# Fitting a minibinder to the sheet and helix of IF-3

How does a small helical protein hold on to a surface that is greasy in one place and highly charged in the next? Our site on bacterial translation initiation factor IF-3 offers aliphatic side chains on a β-sheet, polar loops around them, and a helix carrying both acidic and basic groups. A binder has to cover the hydrocarbon while leaving the polar groups with partners or with water.

Here is the target: MGVSKIHYRGKRNQKTQERQTRSNYQIRAKEILLIDHENKQVGVMTPSEAMERAEEVGLDLVEVSPNAKPPVCKIMDYGKYQYEKNKRAREARKKQTKIVLKEIQFRPDTAEHDYQFKKRHVEDFLKNGWKVRATVRFRGREMLHTELGKNMLARLEEDVSELAEVEQPPRMETRVMYMLLTPKSS

And here is the starting binder, 65 residues in three helices: SMDFEVLFGDYLDPDEVARLEDDFNREYEEIYRRHPEGEQSERELARLFAEYFELADYYAALAAR

A model of the two together, with the target as the first chain:
Amino acid sequence: MGVSKIHYRGKRNQKTQERQTRSNYQIRAKEILLIDHENKQVGVMTPSEAMERAEEVGLDLVEVSPNAKPPVCKIMDYGKYQYEKNKRAREARKKQTKIVLKEIQFRPDTAEHDYQFKKRHVEDFLKNGWKVRATVRFRGREMLHTELGKNMLARLEEDVSELAEVEQPPRMETRVMYMLLTPKSS
Amino acid sequence: SMDFEVLFGDYLDPDEVARLEDDFNREYEEIYRRHPEGEQSERELARLFAEYFELADYYAALAAR
């Protein structure tokens, strides 16, 4: 019971496979425990008897706990229940599958105006919950002045320190220096 | 068993929903520990489910105001 906490799928893309809740004629148990539309405890009866009660109030018989002994059923609007269940499963899957990495490129001698423009984009990406790889590309003689890139990335780190943590500090690979920023929880 | 996110997710934050579900699961297991099967456990199960559906209706009514 505790571990099987309903398999909410906080994980990767278990889209899926919510077992569809049984209703009406789909209910296979010989006896069920009924709770009516007003949440009254009616008792143990056959699905046929319970469906008659559901029809009297224009609702459905829904098997809310198939593993209970006997299974527990409630009179309610099945279409609405299943719609909300499917909707929430979609939203959870959508939220869970997004690890987005945005890359933004600077030059070692990036002008102040261009720096501010690109910083605004970095801020926007971080506010959206996305990781940012800030890169500095060096060309030709610019390799003689790699400190310019390091200083610029240090500036960026400080400028966005309220929005992000440094996941990977500045590192040079071949002719590209990069830093990886991860957003702080919002 | 019961889908707590469907019943309570519109009204409570995820931590609150999780706590309700943990409370429910604890009571559910306790019913079967005291009465593994039979009329006694059936009655207590009915009461338990009814209480949580009533609680869900309470939150829905509150949100509608």
């Amino acid at each position: 019971m505790g571990v099987s906490k309903i398999h909410y799928r906080g994980k990767r893309n278990q889209k899926t496979q919510e077992r569809q809740t049984r209703s009406n004629y789909q209910i296979r148990a010989k006896e069920i425990l009924l709770i009516d539309h007003e949440n009254k405890q009616v008792g143990v009866m056959t699905p046929s008897e319970a469906m008659e009660r559901a029809e009297e109030v224009g609702l459905d018989l829904v098997e809310v706990s198939p593993n209970a002994k006997p299974p527990v059923c409630k009179i309610m609007d099945y279409g609405k229940y299943q719609y909300e269940k499917n909707k929430r499963a979609r939203e959870a899957r959508k939220k869970q599958t997004k690890i987005v990495l945005k890359e933004i490129q600077f030059r070692p001698d990036t002008a102040e105006h261009d720096y501010q423009f690109k910083k605004r984009h970095v801020e926007d990406f971080l506010k959206n919950g996305w990781k940012v790889r800030a890169t500095v590309r060096f060309r030709g003689r610019e390799m003689l002045h790699t400190e310019l890139g390091k200083n610029m990335l240090a500036r960026l780190e400080e400028d966005v320190s309220e929005l992000a943590e440094v996941e990977q500090p500045p590192r040079m690979e071949t002719r590209v220096m990069y830093m990886l920023l991860t957003p702080k929880s919002s | 068993s019961m889908d707590f996110e469907v019943l309570f997710g519109d009204y409570l934050d995820p931590d609150e929903v999780a706590r309700l579900e943990d409370d429910f699961n604890r009571e559910y297991e306790e019913i079967y520990r005291r009465h593994p099967e039979g009329e006694q456990s059936e009655r207590e199960l009915a009461r338990l489910f009814a209480e949580y559906f009533e609680l869900a209706d309470y939150y829905a009514a509150l949100a509608a105001r």

All the structures and effects we discuss come from calculation, with no experiment behind them.

At the start, binder helix 3 lies across the sheet, where its F49 meets target I35, V64, S65 and V72. Binder helix 1 sets V6 against Y81, E84 and K85 of the target helix. Each design adds substitutions to the best one so far, which we call the parent.

## The N-terminus and the face of helix 3

We begin with D3R/E21I, which is predicted to impair binding severely. In the parent, binder D3 only grazes target Y81 and K85, and binder E21 has no lasting contact. The variant cannot be placed on the target with confidence, so we have no new contacts to read. An arginine near target K85 could be repelled, but such faint original contacts hardly explain so large a loss.

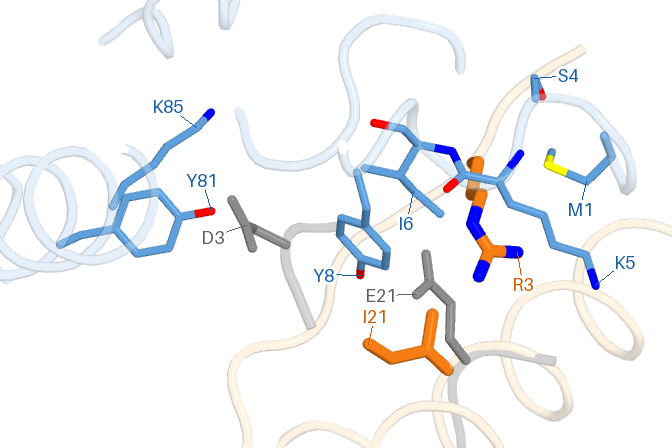
D3R/E21I laid onto the parent's pose, with target Y81 and K85 among the residues drawn; in the close-ups, old side chains are gray, new ones orange and target residues blue. The close-ups each come from a single predicted structure, whose polar contacts are dashed; a bond that most other predictions lack is treated as absent in the text.

E37T/A46G is predicted to improve binding. Binder position 37 stays clear of the target with either residue. The methyl of binder A46 rested against target L33 and Q41, whereas glycine just brushes those two and I35. Meanwhile binder A50 settles against target I35, binder R43 gains a hydrogen bond to target Q41 involving the backbone, and binder D3 forms a salt bridge with target K85.

Glycine usually costs a helix some stability, but here it may let helix 3 sit more snugly. That is an inference, since the substitutions arrive together. We carry both forward.

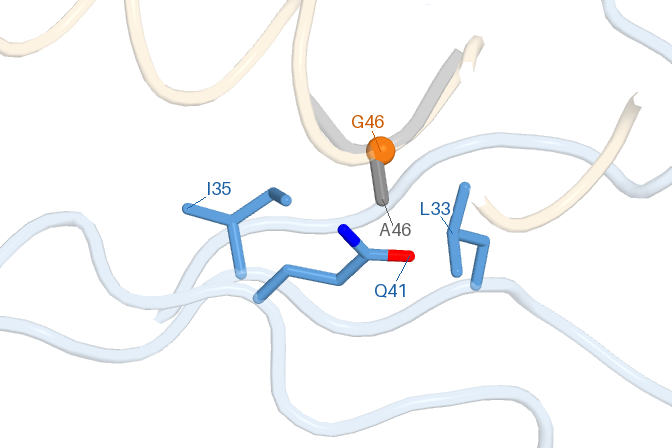
A46G in the binder, with target L33, I35 and Q41.

With E5D/F49L, predicted binding is sharply impaired. Binder E5 had a salt bridge with target R88, and binder F49 covered target I35, S65 and V72; now no reliable bound arrangement emerges. Both substitutions keep the chemical class but reduce the size. Aspartate may fall short of the arginine, leucine may cover the sheet less well than a ring, or both.

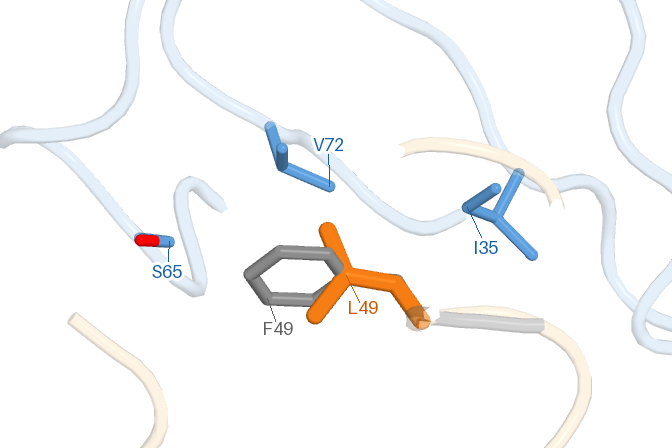
F49L laid onto the parent's pose, beside target I35, S65 and V72.

E42V/E54N improves predicted binding and gives us a new parent. Binder E42 lay against target V44 and P70, while valine lies against L33 and P70, plausibly a better match for these nonpolar neighbors than a carboxylate. At binder position 54, asparagine keeps the hydrogen bond to target N39 and also nestles against that residue. Either change could supply the gain, which comes despite binder A50 losing contact with target I35 and binder F53 with target M76.

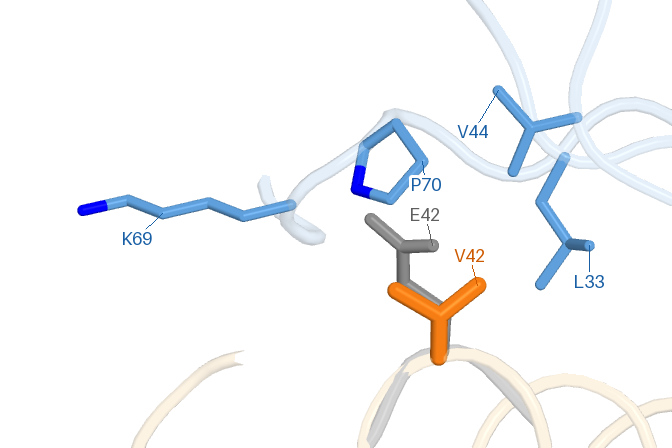
E42V in the binder, among target L33, V44, K69 and P70.

## Helix 1 and the charged target helix

The model predicts that G9Y/R43L impairs binding. Binder G9 had a backbone hydrogen bond with target R88. The tyrosine instead leans on target R88 and E91 and hydrogen-bonds to E91, and binder F53 regains target M76. Binder L43 preserves the backbone-mediated bond to target Q41.

But look at the neighbors. Binder E5 loses its backbone hydrogen bond with target R88, and binder D10 loses its salt bridge to the same arginine. The new ring may disturb more than it adds, so we keep the parent.

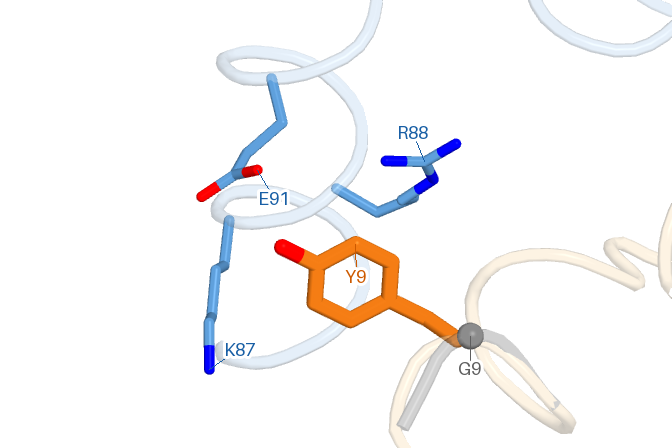
G9Y with target K87, R88 and E91, the old binder laid onto the new pose.

For D3H/E5K/F49M, the prediction is a large impairment of binding. Binder H3 gives up the salt bridge with target K85 and only skims target T21 and Y81. Binder K5 puts a positive charge where an acid paired with target R88, and scarcely reaches it. On the sheet, binder M49 keeps target I35 and V72 but lets go of V64 and S65. Binder F53 picks up target I35, apparently too little to offset losses on both helix and sheet.

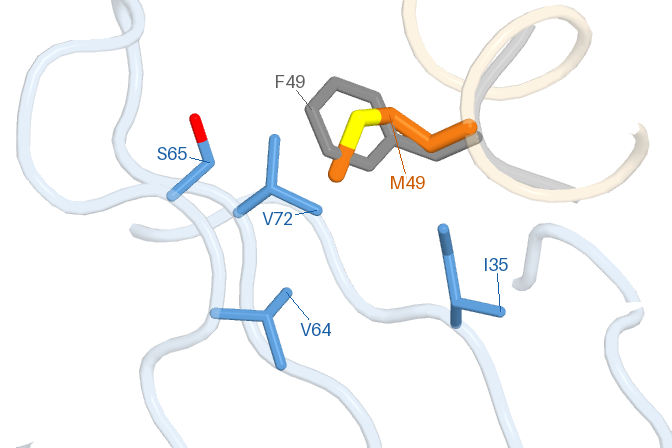
F49M in the binder, with target I35, V64, S65 and V72.

V6F/G46Y/N54L, too, is predicted to impair binding heavily, and it leaves the binder without a dependable placement. In the parent, binder V6 fits against target Y81, E84 and K85, and binder G46 passes just over target L33, I35 and Q41. Rings at these positions may simply lack room. Leucine at binder position 54 also has no side-chain group that can hydrogen-bond to target N39. We cannot tell which change matters most.

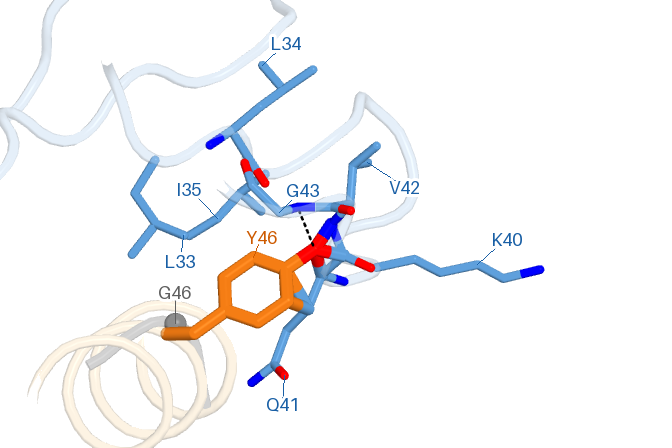
G46Y in the binder, with nearby target residues including L33, I35 and Q41.

Next comes M2L/D10K/Y28E, predicted to improve binding. Binder M2 hardly reached target V64, and leucine makes proper contact with it. Binder D10 was in a mixed position, paired with target R88 but close to the like charge of target E84. Lysine gives up both the attraction and that repulsion, touching each residue only lightly. Binder position 28 stays marginal, going from a light touch on target N67 and A68 to A68 alone.

Binder L45 loses target V72, and binder F49 loses target V64. Perhaps the leucine's contact and the relief of repulsion outweigh these costs, though we cannot apportion the credit. All three substitutions join the parent.

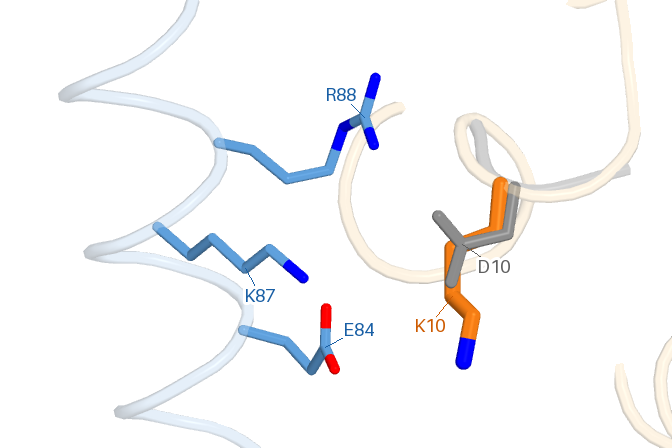
D10K in the binder, facing target E84, K87 and R88.

## Polar contacts around the rim

E28V/D57F brings a steep predicted impairment of binding. Binder V28 loses what was only a faint contact with target A68. Binder D57 had a hydrogen bond to target N39, which a phenyl ring cannot make, and the ring hardly touches that residue. The whole binder shifts: its F53 gains a backbone hydrogen bond with target N39, while its N54 no longer sits tightly there. This suggests that the polar contacts at that loop help position helix 3.

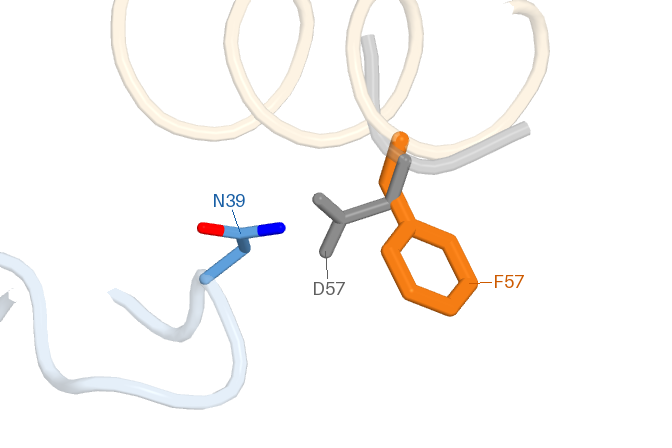
D57F in the binder, next to target N39.

D3A/E5S is expected to impair binding. Binder A3 loses the salt bridge with target K85 and retains just a light contact with target Y81. Binder S5 trades the salt bridge with target R88 for a backbone hydrogen bond. Binder K10 now pairs with target E84, and binder L45 returns to target V72, but the balance remains unfavorable. No charge is reversed here, which suggests that at least one of the two acids contributes in its own right.

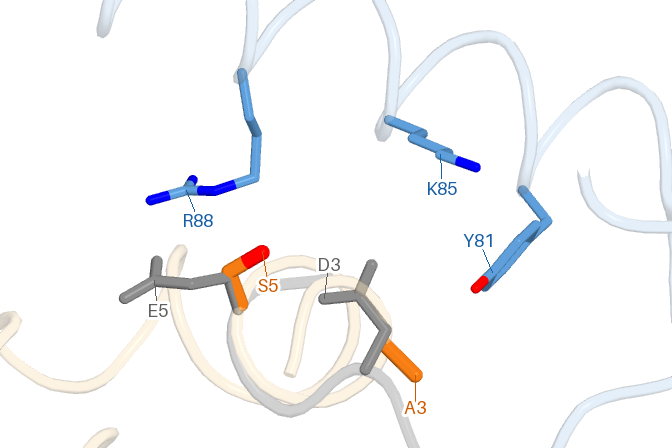
D3A/E5S in the binder, with target Y81, K85 and R88.

Predicted binding is also impaired by V6Y/Y32E. The tyrosine at binder position 6 keeps the valine's contacts with target Y81 and K85 but misses E84, so the larger side chain reaches no additional partner. Binder Y32 had a hydrogen bond to the backbone of target K69, and glutamate makes no stable contact, perhaps because it is shorter and lacks the hydroxyl donor. Binder F53 gains target I35, yet the parent stays ahead.

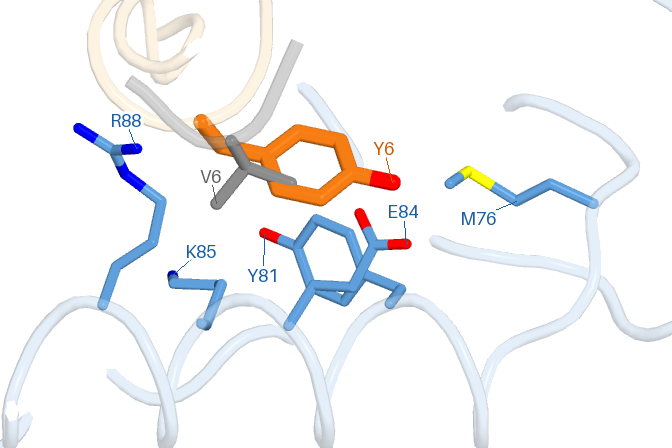
V6Y in the binder, surrounded by target M76, Y81, E84, K85 and R88.

## Helix 3 over the hydrophobic patch

D23E/F49Y leaves predicted binding essentially unchanged. Binder position 23 is out of contact with either acid. Binder Y49 keeps the phenylalanine's contacts with target I35, S65 and V72 and adds a hydrogen bond to S65. Why does the extra bond bring no gain? A hydroxyl must give up water to enter an interface, and the new bond may merely repay that cost. We stay with the parent.

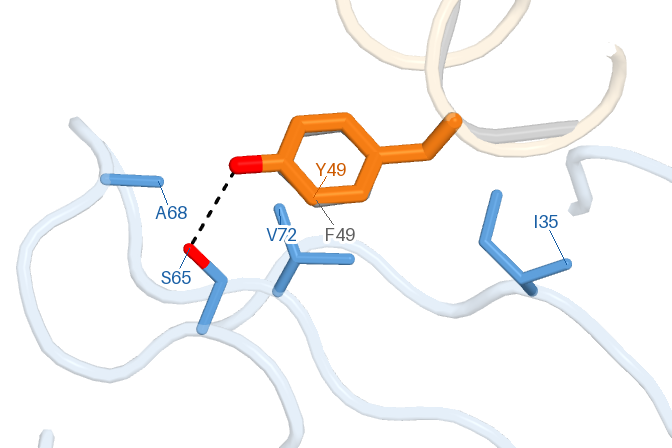
F49Y in the binder, with target I35, S65, A68 and V72.

The calculation for E28G/L45F/D57T predicts greatly impaired binding. Binder G28 loses the slight contact with target A68. Binder L45 rested on target L33, but the bulkier phenylalanine finds no consistent partner. Binder T57 still hydrogen-bonds to target N39, and binder F53 adds a backbone bond there, so this loop remains engaged.

Elsewhere, binder Y32 loses its bond to the backbone of target K69. A glycine could loosen helix 2, and the ring may not fit where leucine did, but neither idea is tested alone.

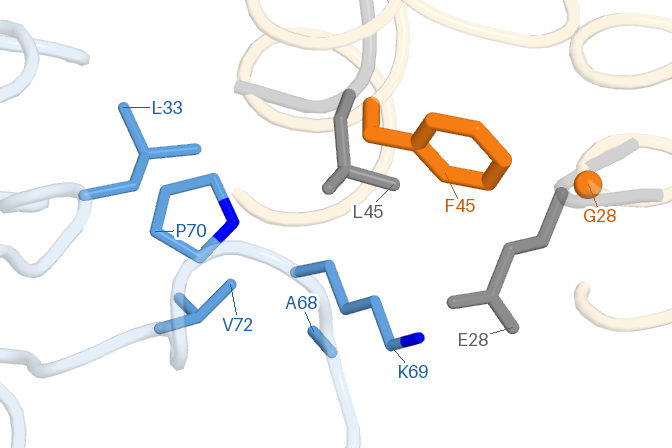
L45F and E28G in the binder, with target L33, A68, K69, P70 and V72.

D13P/F49Y/A50S is predicted to make little difference to binding. Binder position 13, in a loop, stays away from the target. Binder Y49 again keeps the contacts with target I35, S65 and V72 and hydrogen-bonds to S65. Binder A50 only grazed target N39, whereas serine bonds to the backbone of target N39 and Q41. Once more, added hydroxyls may only be exchanging water for protein partners, and the parent stands.

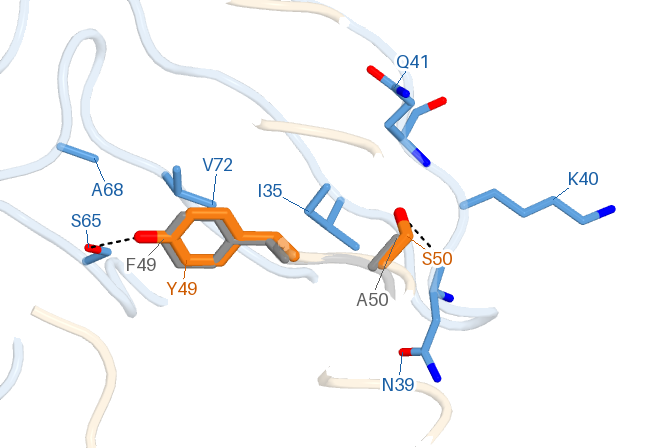
F49Y and A50S in the binder, with target residues including I35, N39, Q41, S65 and V72.

E5R/G46L impairs predicted binding by a wide margin. Binder R5 replaces the salt bridge to target R88 with a like charge and glancing contacts to target R88 and A92. Binder L46 presses against target L33, Q41 and G43, where glycine made only the lightest contact.

The helix 3 contacts rearrange around it: binder V42 gains target V44, binder A50 gains target Q41, and the backbone-mediated bond to Q41 passes from binder R43 to R47. The leucine may be wedging the helix out of place, although the charge reversal could also account for the loss.

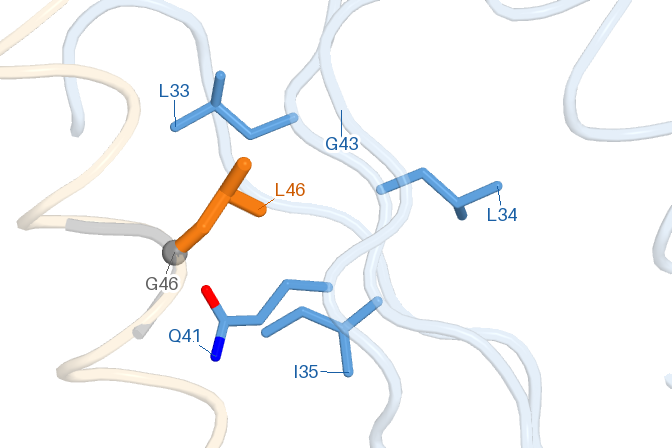
G46L in the binder, against target L33, L34, I35, Q41 and G43.

## The interface as a whole

The best design overall carries M2L/D10K/Y28E/E37T/E42V/A46G/E54N. It is predicted to bind far better than the starting binder, and its interface is modelled with confidence.

Its sequence is: SLDFEVLFGKYLDPDEVARLEDDFNREEEEIYRRHPTGEQSVRELGRLFAEYFNLADYYAALAAR

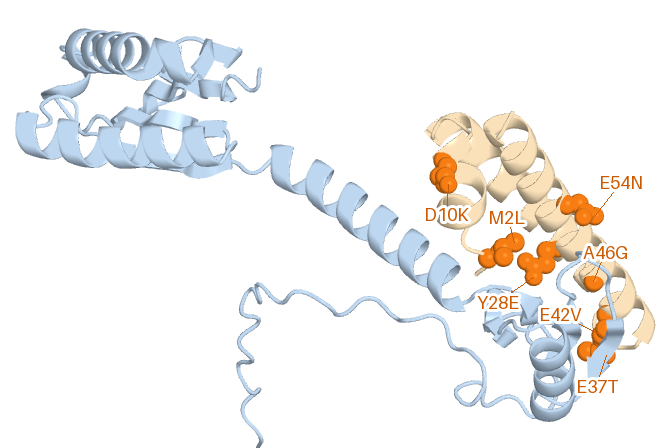
The whole final complex, with the target in pale blue, the binder in pale orange and the side chains that differ from the start as orange spheres.

So what does this target want? Because the substitutions always come in groups, we are reading patterns across designs. Over the sheet, the predictions favor an aromatic ring at binder position 49, covering target I35, S65 and V72. Phenylalanine and tyrosine serve about equally, while designs with leucine or methionine fare much worse. Binder F53 lies nearby on target N39, V64 and K74. Around these rings go modest aliphatic side chains: binder L2 on target V64, binder V42 on target L33 and P70, and binder L45 on target L33. At binder position 46, the predictions favor glycine and argue against bulk.

Along the target helix, they favor binder D3 opposite target K85, binder E5 opposite target R88, and the compact binder V6 against target Y81, E84 and K85. Binder position 10, near target E84, need not be acidic. At the rim, they favor hydrogen bonds from binder N54 and D57 to target N39, and from binder Y32 to the backbone of target K69.

The changes to avoid, on these predictions, are positive charges at binder positions 3 and 5, larger rings at 6, 9 and 45, and hydrophobic replacements for the partners of target N39. Extra contacts alone are no assurance of better predicted binding, especially when existing ones are lost to make them.